Side-chain variants of a minibinder against a TIGR00725 family protein

The target is a TIGR00725 family protein with this sequence: MGRSTRSRSSSRIYITVVGGSRADERALRLAEEVGRLVAQRGGVLVTGGMGGVMEAACRGAKGAGGLTVGILPGETRDEANPYVDVALPTGMGNARNALTVLAGDAVIVIGGEAGTLSEVGLALAYGKPVVALRPSGGVAELLAGRRIGSYAVGGADTPEEAVSKAFELAARARETLSQGGGGSPRVPPLPRRPTREEAEEGAREA

The starting minibinder has this sequence: MHPILAELMVEFDPDDPQVKHLDASLHQFFKFVEALAEELESEEDIKYLYEMEQEVVEERKKELEEIRNR

Computed backbone of the complex, before any changes:
């Protein structure tokens, strides 16, 4: 008998979805499908736990029996959308976005405006793989498939492609972090400016 | 250096963890925005990008005011 095949907490892929707290119907339907697909692959869905794209993605994941985590800006769990299983209030307001993107092994961008743009910037600064779902419009459309200085944002034309790419990239990222995954989460560091070398390396890898 | 970032750094304690967090995130964000602006072909997309940048800046100014008013 090989090693345990059921160490779920240490082997599960976490996918963060970022997107607008208000969104049109197309973006919401795409978000719901992304959430469903993440759950079908056994992933944990992470969001900021609020409305719009976040709520739609959580709804999709719950519909497929998945686990959903909301990292909330306020001080109470009551703020979470109805589809969050694990609601984590922070009291940090928008600063909690650092935690939301750090919690994921990869980030999927769906629609979005200014807040979403800043979350993507944070995700890239932390070296997180980012895939943008082009047909969802907004920030996702603006960023999909682009090389941006030292960074790259993957592009996807369907929810299936977005989720497949996100899982593939997440698995690669987990390999570089091996042996750090079994314990309690560490307090995330403050965001740091990338060095010139780190920025150039990121661009080449895309 | 972005003028807003320079102004923010002068007015606050550089050792305050919340100020350090905001400074680091804004610096990285401004670099990201400038790099993205260089990649965009459409004047409309560039305008949209800078409008979003301004919204982020205004939000961060509000966060700093809350820190100052404690």
């Amino acid at each position: 008998m090989g090693r345990s095949t059921r160490s779920r907490s240490s082997s599960r892929i976490y996918i963060t979805v970022v997107g607008g707290s208000r969104a049109d119907e197309r973006a919401l339907r795409l978000a719901e499908e992304v959430g469903r697909l993440v759950a079908q692959r056994g992933g944990v869905l992470v969001t900021g736990g609020m409305g719009g794209v976040m709520e739609a993605a959580c709804r999709g994941a719950k519909g497929a029996g998945g686990l959903t985590v909301g990292i909330l800006p306020g001080e109470t769990r009551d703020e979470a959308n109805p589809y969050v299983d694990v609601a984590l209030p922070t009291g940090m307001g928008n600063a909690r976005n650092a935690l939301t993107v750090l919690a994921g092994d990869a980030v999927i961008v769906i629609g979005g405006e200014a807040g979403t743009l800043s979350e993507v910037g944070l995700a890239l600064a932390y070296g997180k793989p980012v895939v943008a779902l082009r047909p969802s419009g907004g920030v996702a459309e603006l960023l999909a498939g682009r090389r941006i200085g030292s960074y790259a944002v993957g592009g996807a034309d369907t929810p299936e492609e977005a989720v497949s790419k996100a899982f593939e990239l997440a698995a690669r990222a987990r390999e570089t972090l091996s042996q750090g995954g079994g314990g309690s989460p560490r307090v995330p560091p403050l965001p740091r400016r990338p060095t010139r070398e780190e920025a150039e390396e990121g661009a080449r890898e895309a | 250096m972005h003028p807003i970032l320079a102004e923010l750094m002068v007015e606050f304690d550089p050792d305050d963890p919340q100020v350090k967090h905001l400074d680091a995130s804004l610096h990285q964000f401004f670099k990201f925005v400038e790099a993205l602006a260089e990649e965009l072909e459409s004047e409309e997309d560039i305008k949209y990008l800078y409008e979003m940048e301004q919204e982020v800046v205004e939000e961060r100014k509000k966060e700093l005011e809350e820190i100052r008013n404690r």

All structures here are computer models, and the effects on binding are predicted from them rather than measured.

The first variant, E59L, replaces Glu59 in the binder's third helix, which hydrogen-bonds to target Asn94. It shows essentially no change in predicted affinity. Leucine cannot form that bond and finds no lasting contact, suggesting that the bond contributes little. The starting design is retained.

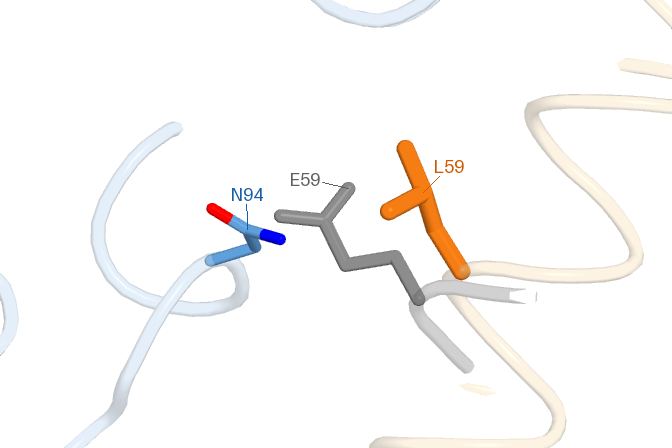
E59L beside target Asn94, with the old side chain in gray, the new one in orange and the target in blue. The close-ups each come from a single predicted structure, whose polar contacts are dashed; a bond that most other predictions lack is treated as absent in the text.

D45P replaces Asp45, also in the binder's third helix, where it rests against target Leu142. The change is predicted to hurt binding severely and is dropped. The variant cannot be placed reliably on the target, so its contacts are unknown. Proline lacks a backbone amide hydrogen and restricts the chain, so it may distort this helix.

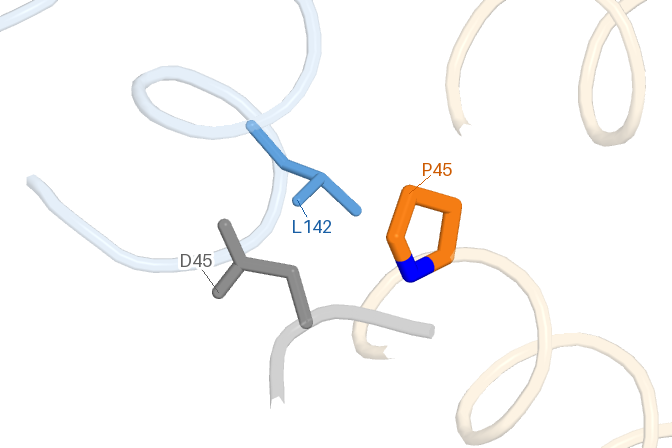
D45P near target Leu142, with the variant superimposed on the earlier design's pose.

Glu41, in the preceding binder loop, forms a salt bridge with target Arg146. Given E41L, the binder will likely bind far worse, so glutamate stays. Again, no dependable bound arrangement emerges. Leucine cannot pair with arginine's charge, and that pairing may help position the starting design.

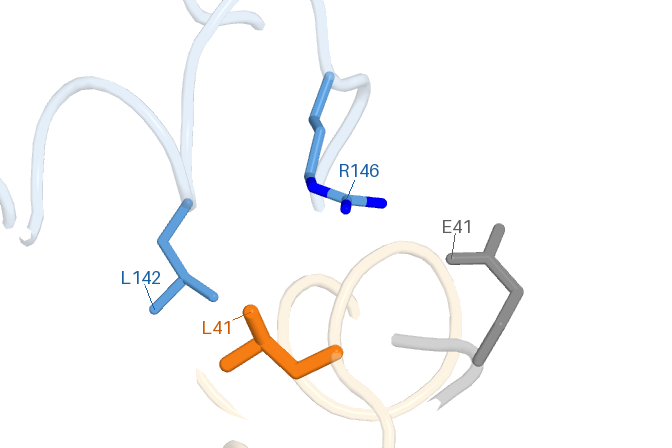
E41L near target Leu142 and Arg146, with the variant superimposed on the earlier design's pose.

A24F enlarges Ala24 in the binder's second helix, which only grazes target Arg192. Predicted affinity stands above that of the starting design, making this the best design so far. Phe24 lies against target Leu122 and Tyr126, while binder His21 gains contact with target Ala95 and binder Tyr48 with target Leu142. A larger hydrophobic side chain probably covers nonpolar surface that alanine cannot reach.

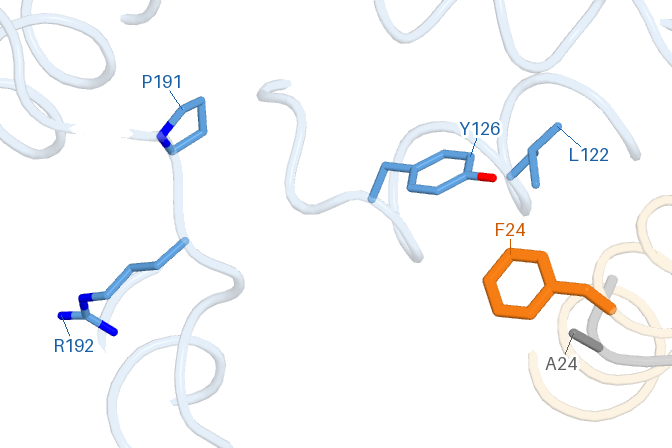
A24F among target Leu122, Tyr126, Pro191 and Arg192.

With Phe24 in place, R70H alters the binder's last residue, Arg70, which has no persistent target contact in this design. The variant's computed binding is on par with that of the best design so far. Histidine finds no partner either, which may explain the indifference, and arginine is retained.

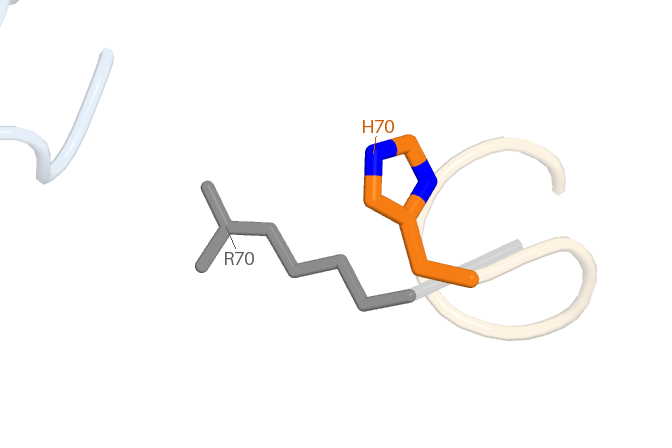
R70H, with the old binder overlaid on the new pose and no target residue near enough to draw.

S25L replaces binder Ser25, which lightly brushes target Leu122. Predicted binding is impaired, and serine stays. Leu25 does press against Leu122, and binder Leu49 gains contact with target Leu117. However, binder Phe24 loses target Leu122 and Tyr126, and binder His21 loses target Ala95. The extra bulk may shift the helix, so that a local contact comes at its neighbors' expense.

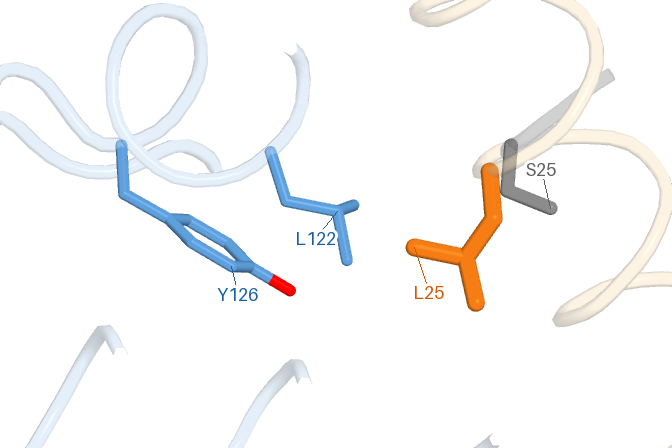
S25L near target Leu122 and Tyr126, with the old binder overlaid on the new pose.

Gln18, early in the binder's second helix, makes only glancing contact with target Gly91 and Met92. Variant Q18V yields about the same predicted affinity and is not kept. Val18 settles against Met92, and binder Pro14, Lys20 and Ser25 gain contacts with target Arg193, Leu190 and Leu122, respectively. The contacts do not explain why no benefit follows.

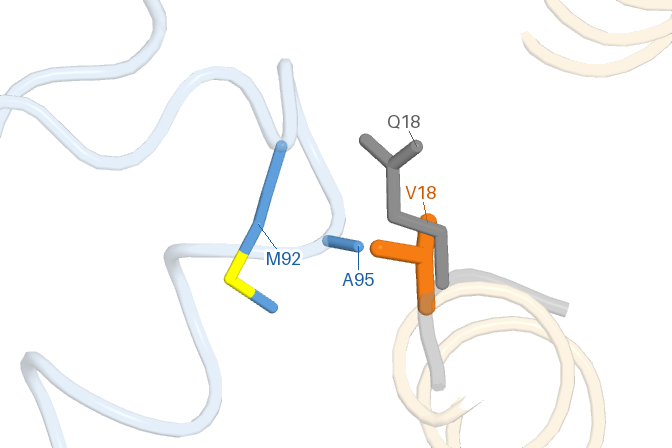
Q18V near target Met92 and Ala95, with the old binder overlaid on the new pose.

Q18K puts a positive charge at the same binder position, on the fringe of target Gly91 and Met92. The change is neutral for predicted binding, and Gln18 remains. Lysine makes no sustained target contact. Since valine and lysine fare alike, this position seems to have little chemical preference.

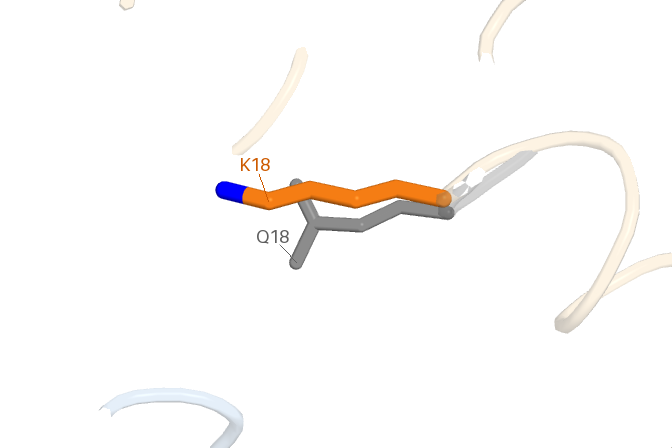
Q18K, with the old binder overlaid on the new pose and no target residue close enough to show.

Lys20, in the binder's second helix, has no regular partner on the target. If given K20Y, the binder is expected to bind better, and the mutation is carried forward with A24F. Tyr20 lies against Leu190 in a proline-rich target loop. Binder Gln18 and His21 also gain contact with target Met92, and binder Ser25 with target Leu122. The ring probably offers Leu190 a broader, firmer nonpolar surface than flexible lysine does.

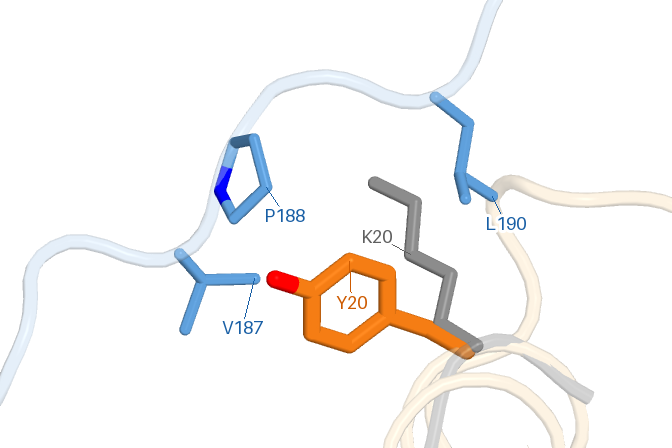
K20Y near target Val187, Pro188 and Leu190, with the old binder overlaid on the new pose.

F29L shrinks Phe29 in the binder's second helix, which sits against target Leu117 and Ser118. Modelled affinity stands level with that of the best design so far, and Phe29 stays. Leucine keeps both partners. Binder Phe32, Leu49 and Val56 gain target Val120, Leu117 and Ser118, respectively, while binder Tyr48 loses target Leu142. Hydrophobic contact appears sufficient here without a ring.

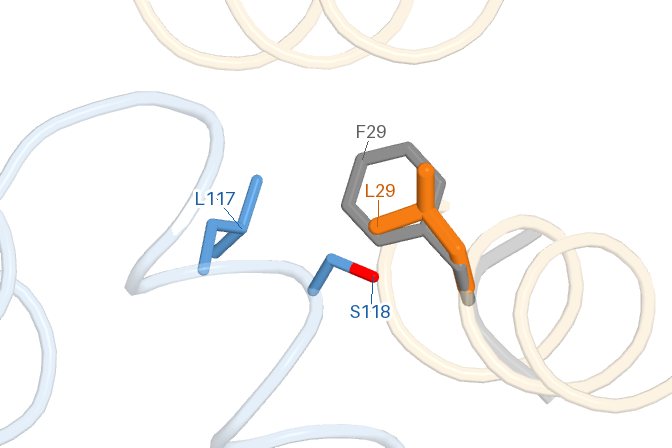
F29L against target Leu117 and Ser118.

D23L replaces Asp23 in the same binder helix. This residue forms a salt bridge with target Arg193 in the starting design, but now merely skims target Leu190. The variant's predicted binding is stronger than that of the best design so far, and the mutation is kept. Leu23 nestles against Leu190, plausibly a better match for that nonpolar side chain than a carboxylate. Farther away, binder Met1 gains target Pro191 and Pro194, and binder Pro3 gains target Ala206, although binder His21 and Tyr48 lose target Met92 and Leu142, respectively.

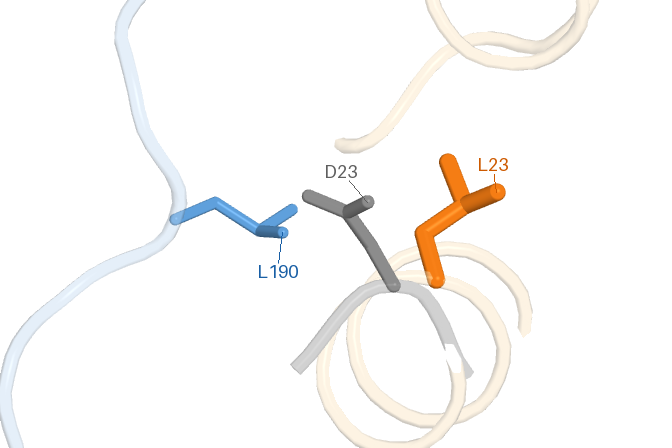
D23L beside target Leu190.

V10T adds polarity at Val10 in the binder's first helix, which makes a backbone hydrogen bond to target Arg193 and touches target Pro194 and Arg196. Predicted binding is preserved, and valine is retained. Threonine, similar in shape, keeps the bond and the Pro194 contact, so the lost Arg196 contact seems dispensable.

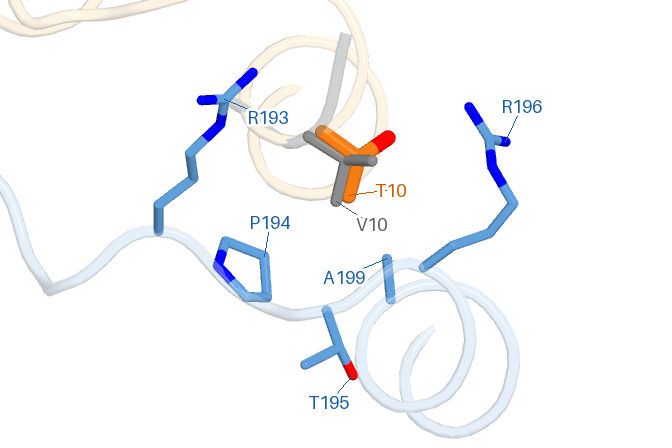
V10T alongside target Arg193, Pro194, Thr195, Arg196 and Ala199.

V10Y instead enlarges that binder valine beside target Arg193, Pro194 and Arg196. The variant shows no appreciable change in computed affinity and is set aside. Tyr10 keeps the backbone bond and lies against target Thr195, Arg196 and Ala199. Binder Met1 and Met9 lose their packing against target Pro194 and Arg193, respectively, and binder Tyr20 loses a hydrogen bond to the backbone of target Leu190. Position 10 may be tolerant because its backbone bond survives each side chain tried.

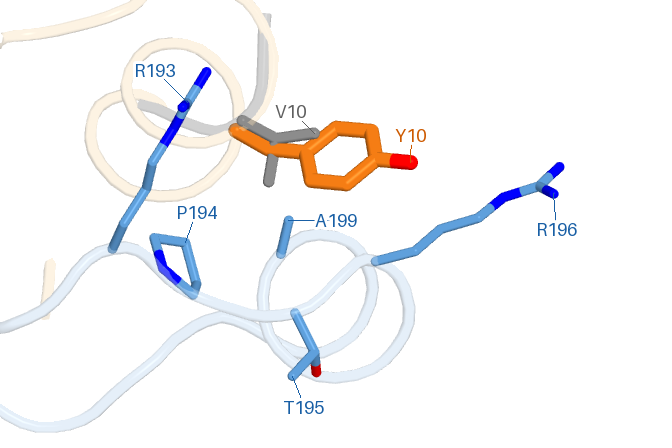
V10Y alongside target Arg193, Pro194, Thr195, Arg196 and Ala199.

F24L trims binder Phe24, which by now touches target Val187, Pro189 and Leu190 as well as Leu122 and Tyr126. The change is predicted to be neutral for binding, and Phe24 stays. Of these partners, leucine keeps only Val187 and Leu190. Binder Gln28 gains target Val187, while binder His27 loses target Leu190. With Tyr20 and Leu23 present, a sizable hydrophobic residue seems enough, even without reaching Leu122 and Tyr126.

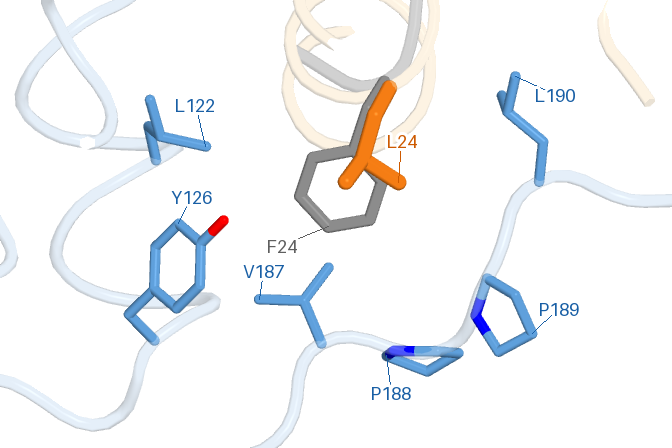
F24L among target Leu122, Tyr126, Val187, Pro188, Pro189 and Leu190.

Phe32, in the binder's second helix, sits among target Leu117, Gly121, Leu124, Leu143 and Ile148. Given F32Q, the binder is expected to bind worse, and the mutation is dropped. Gln32 hydrogen-bonds to the backbone of Leu117 but touches only Leu117 and Ile148, and binder Glu63 loses a hydrogen bond to the backbone of target Asn94. The new bond probably cannot repay the lost packing and the cost of placing an amide in a hydrophobic pocket.

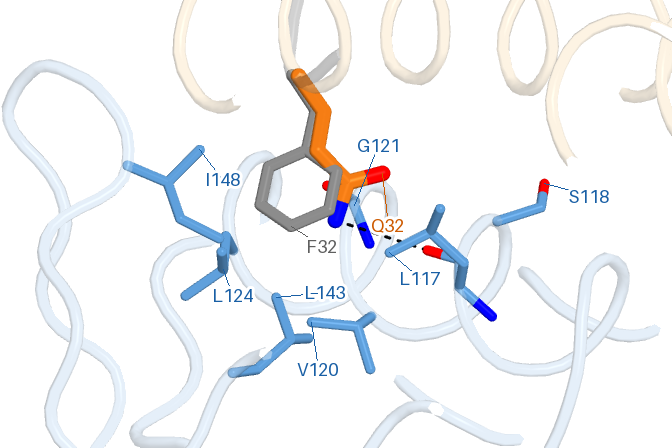
F32Q among target Leu117, Gly121, Leu124, Leu143, Ile148 and their neighbors.

The best design overall combines A24F, K20Y and D23L, and is predicted to bind far better than the starting design. Its sequence is: MHPILAELMVEFDPDDPQVYHLLFSLHQFFKFVEALAEELESEEDIKYLYEMEQEVVEERKKELEEIRNR

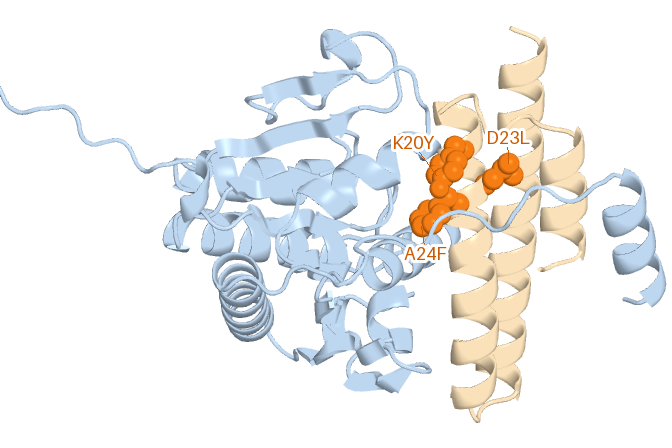
The final complex, with the target in pale blue, the binder in pale orange and the side chains introduced by K20Y, D23L and A24F as orange spheres.

Against this target, the predictions favor an interface built around hydrophobic residues on the binder's second helix. Phe32 fills the pocket lined by target Leu117, Leu124, Leu143 and Ile148, with phenylalanine or leucine nearby at position 29. Binder Tyr20, Leu23 and either phenylalanine or leucine at position 24 gather around target Leu190. Binder positions 10, 18, 59 and 70 tolerate the replacements tried but gain nothing from them.

The predictions also favor keeping the binder's small Ser25, along with Asp45 and Glu41, although the Glu41 salt bridge is not evident in the final model. They argue against a polar glutamine at position 32, the bulk of leucine at 25 and, most strongly, leucine in place of the loop charge at 41 or proline in the helix at 45.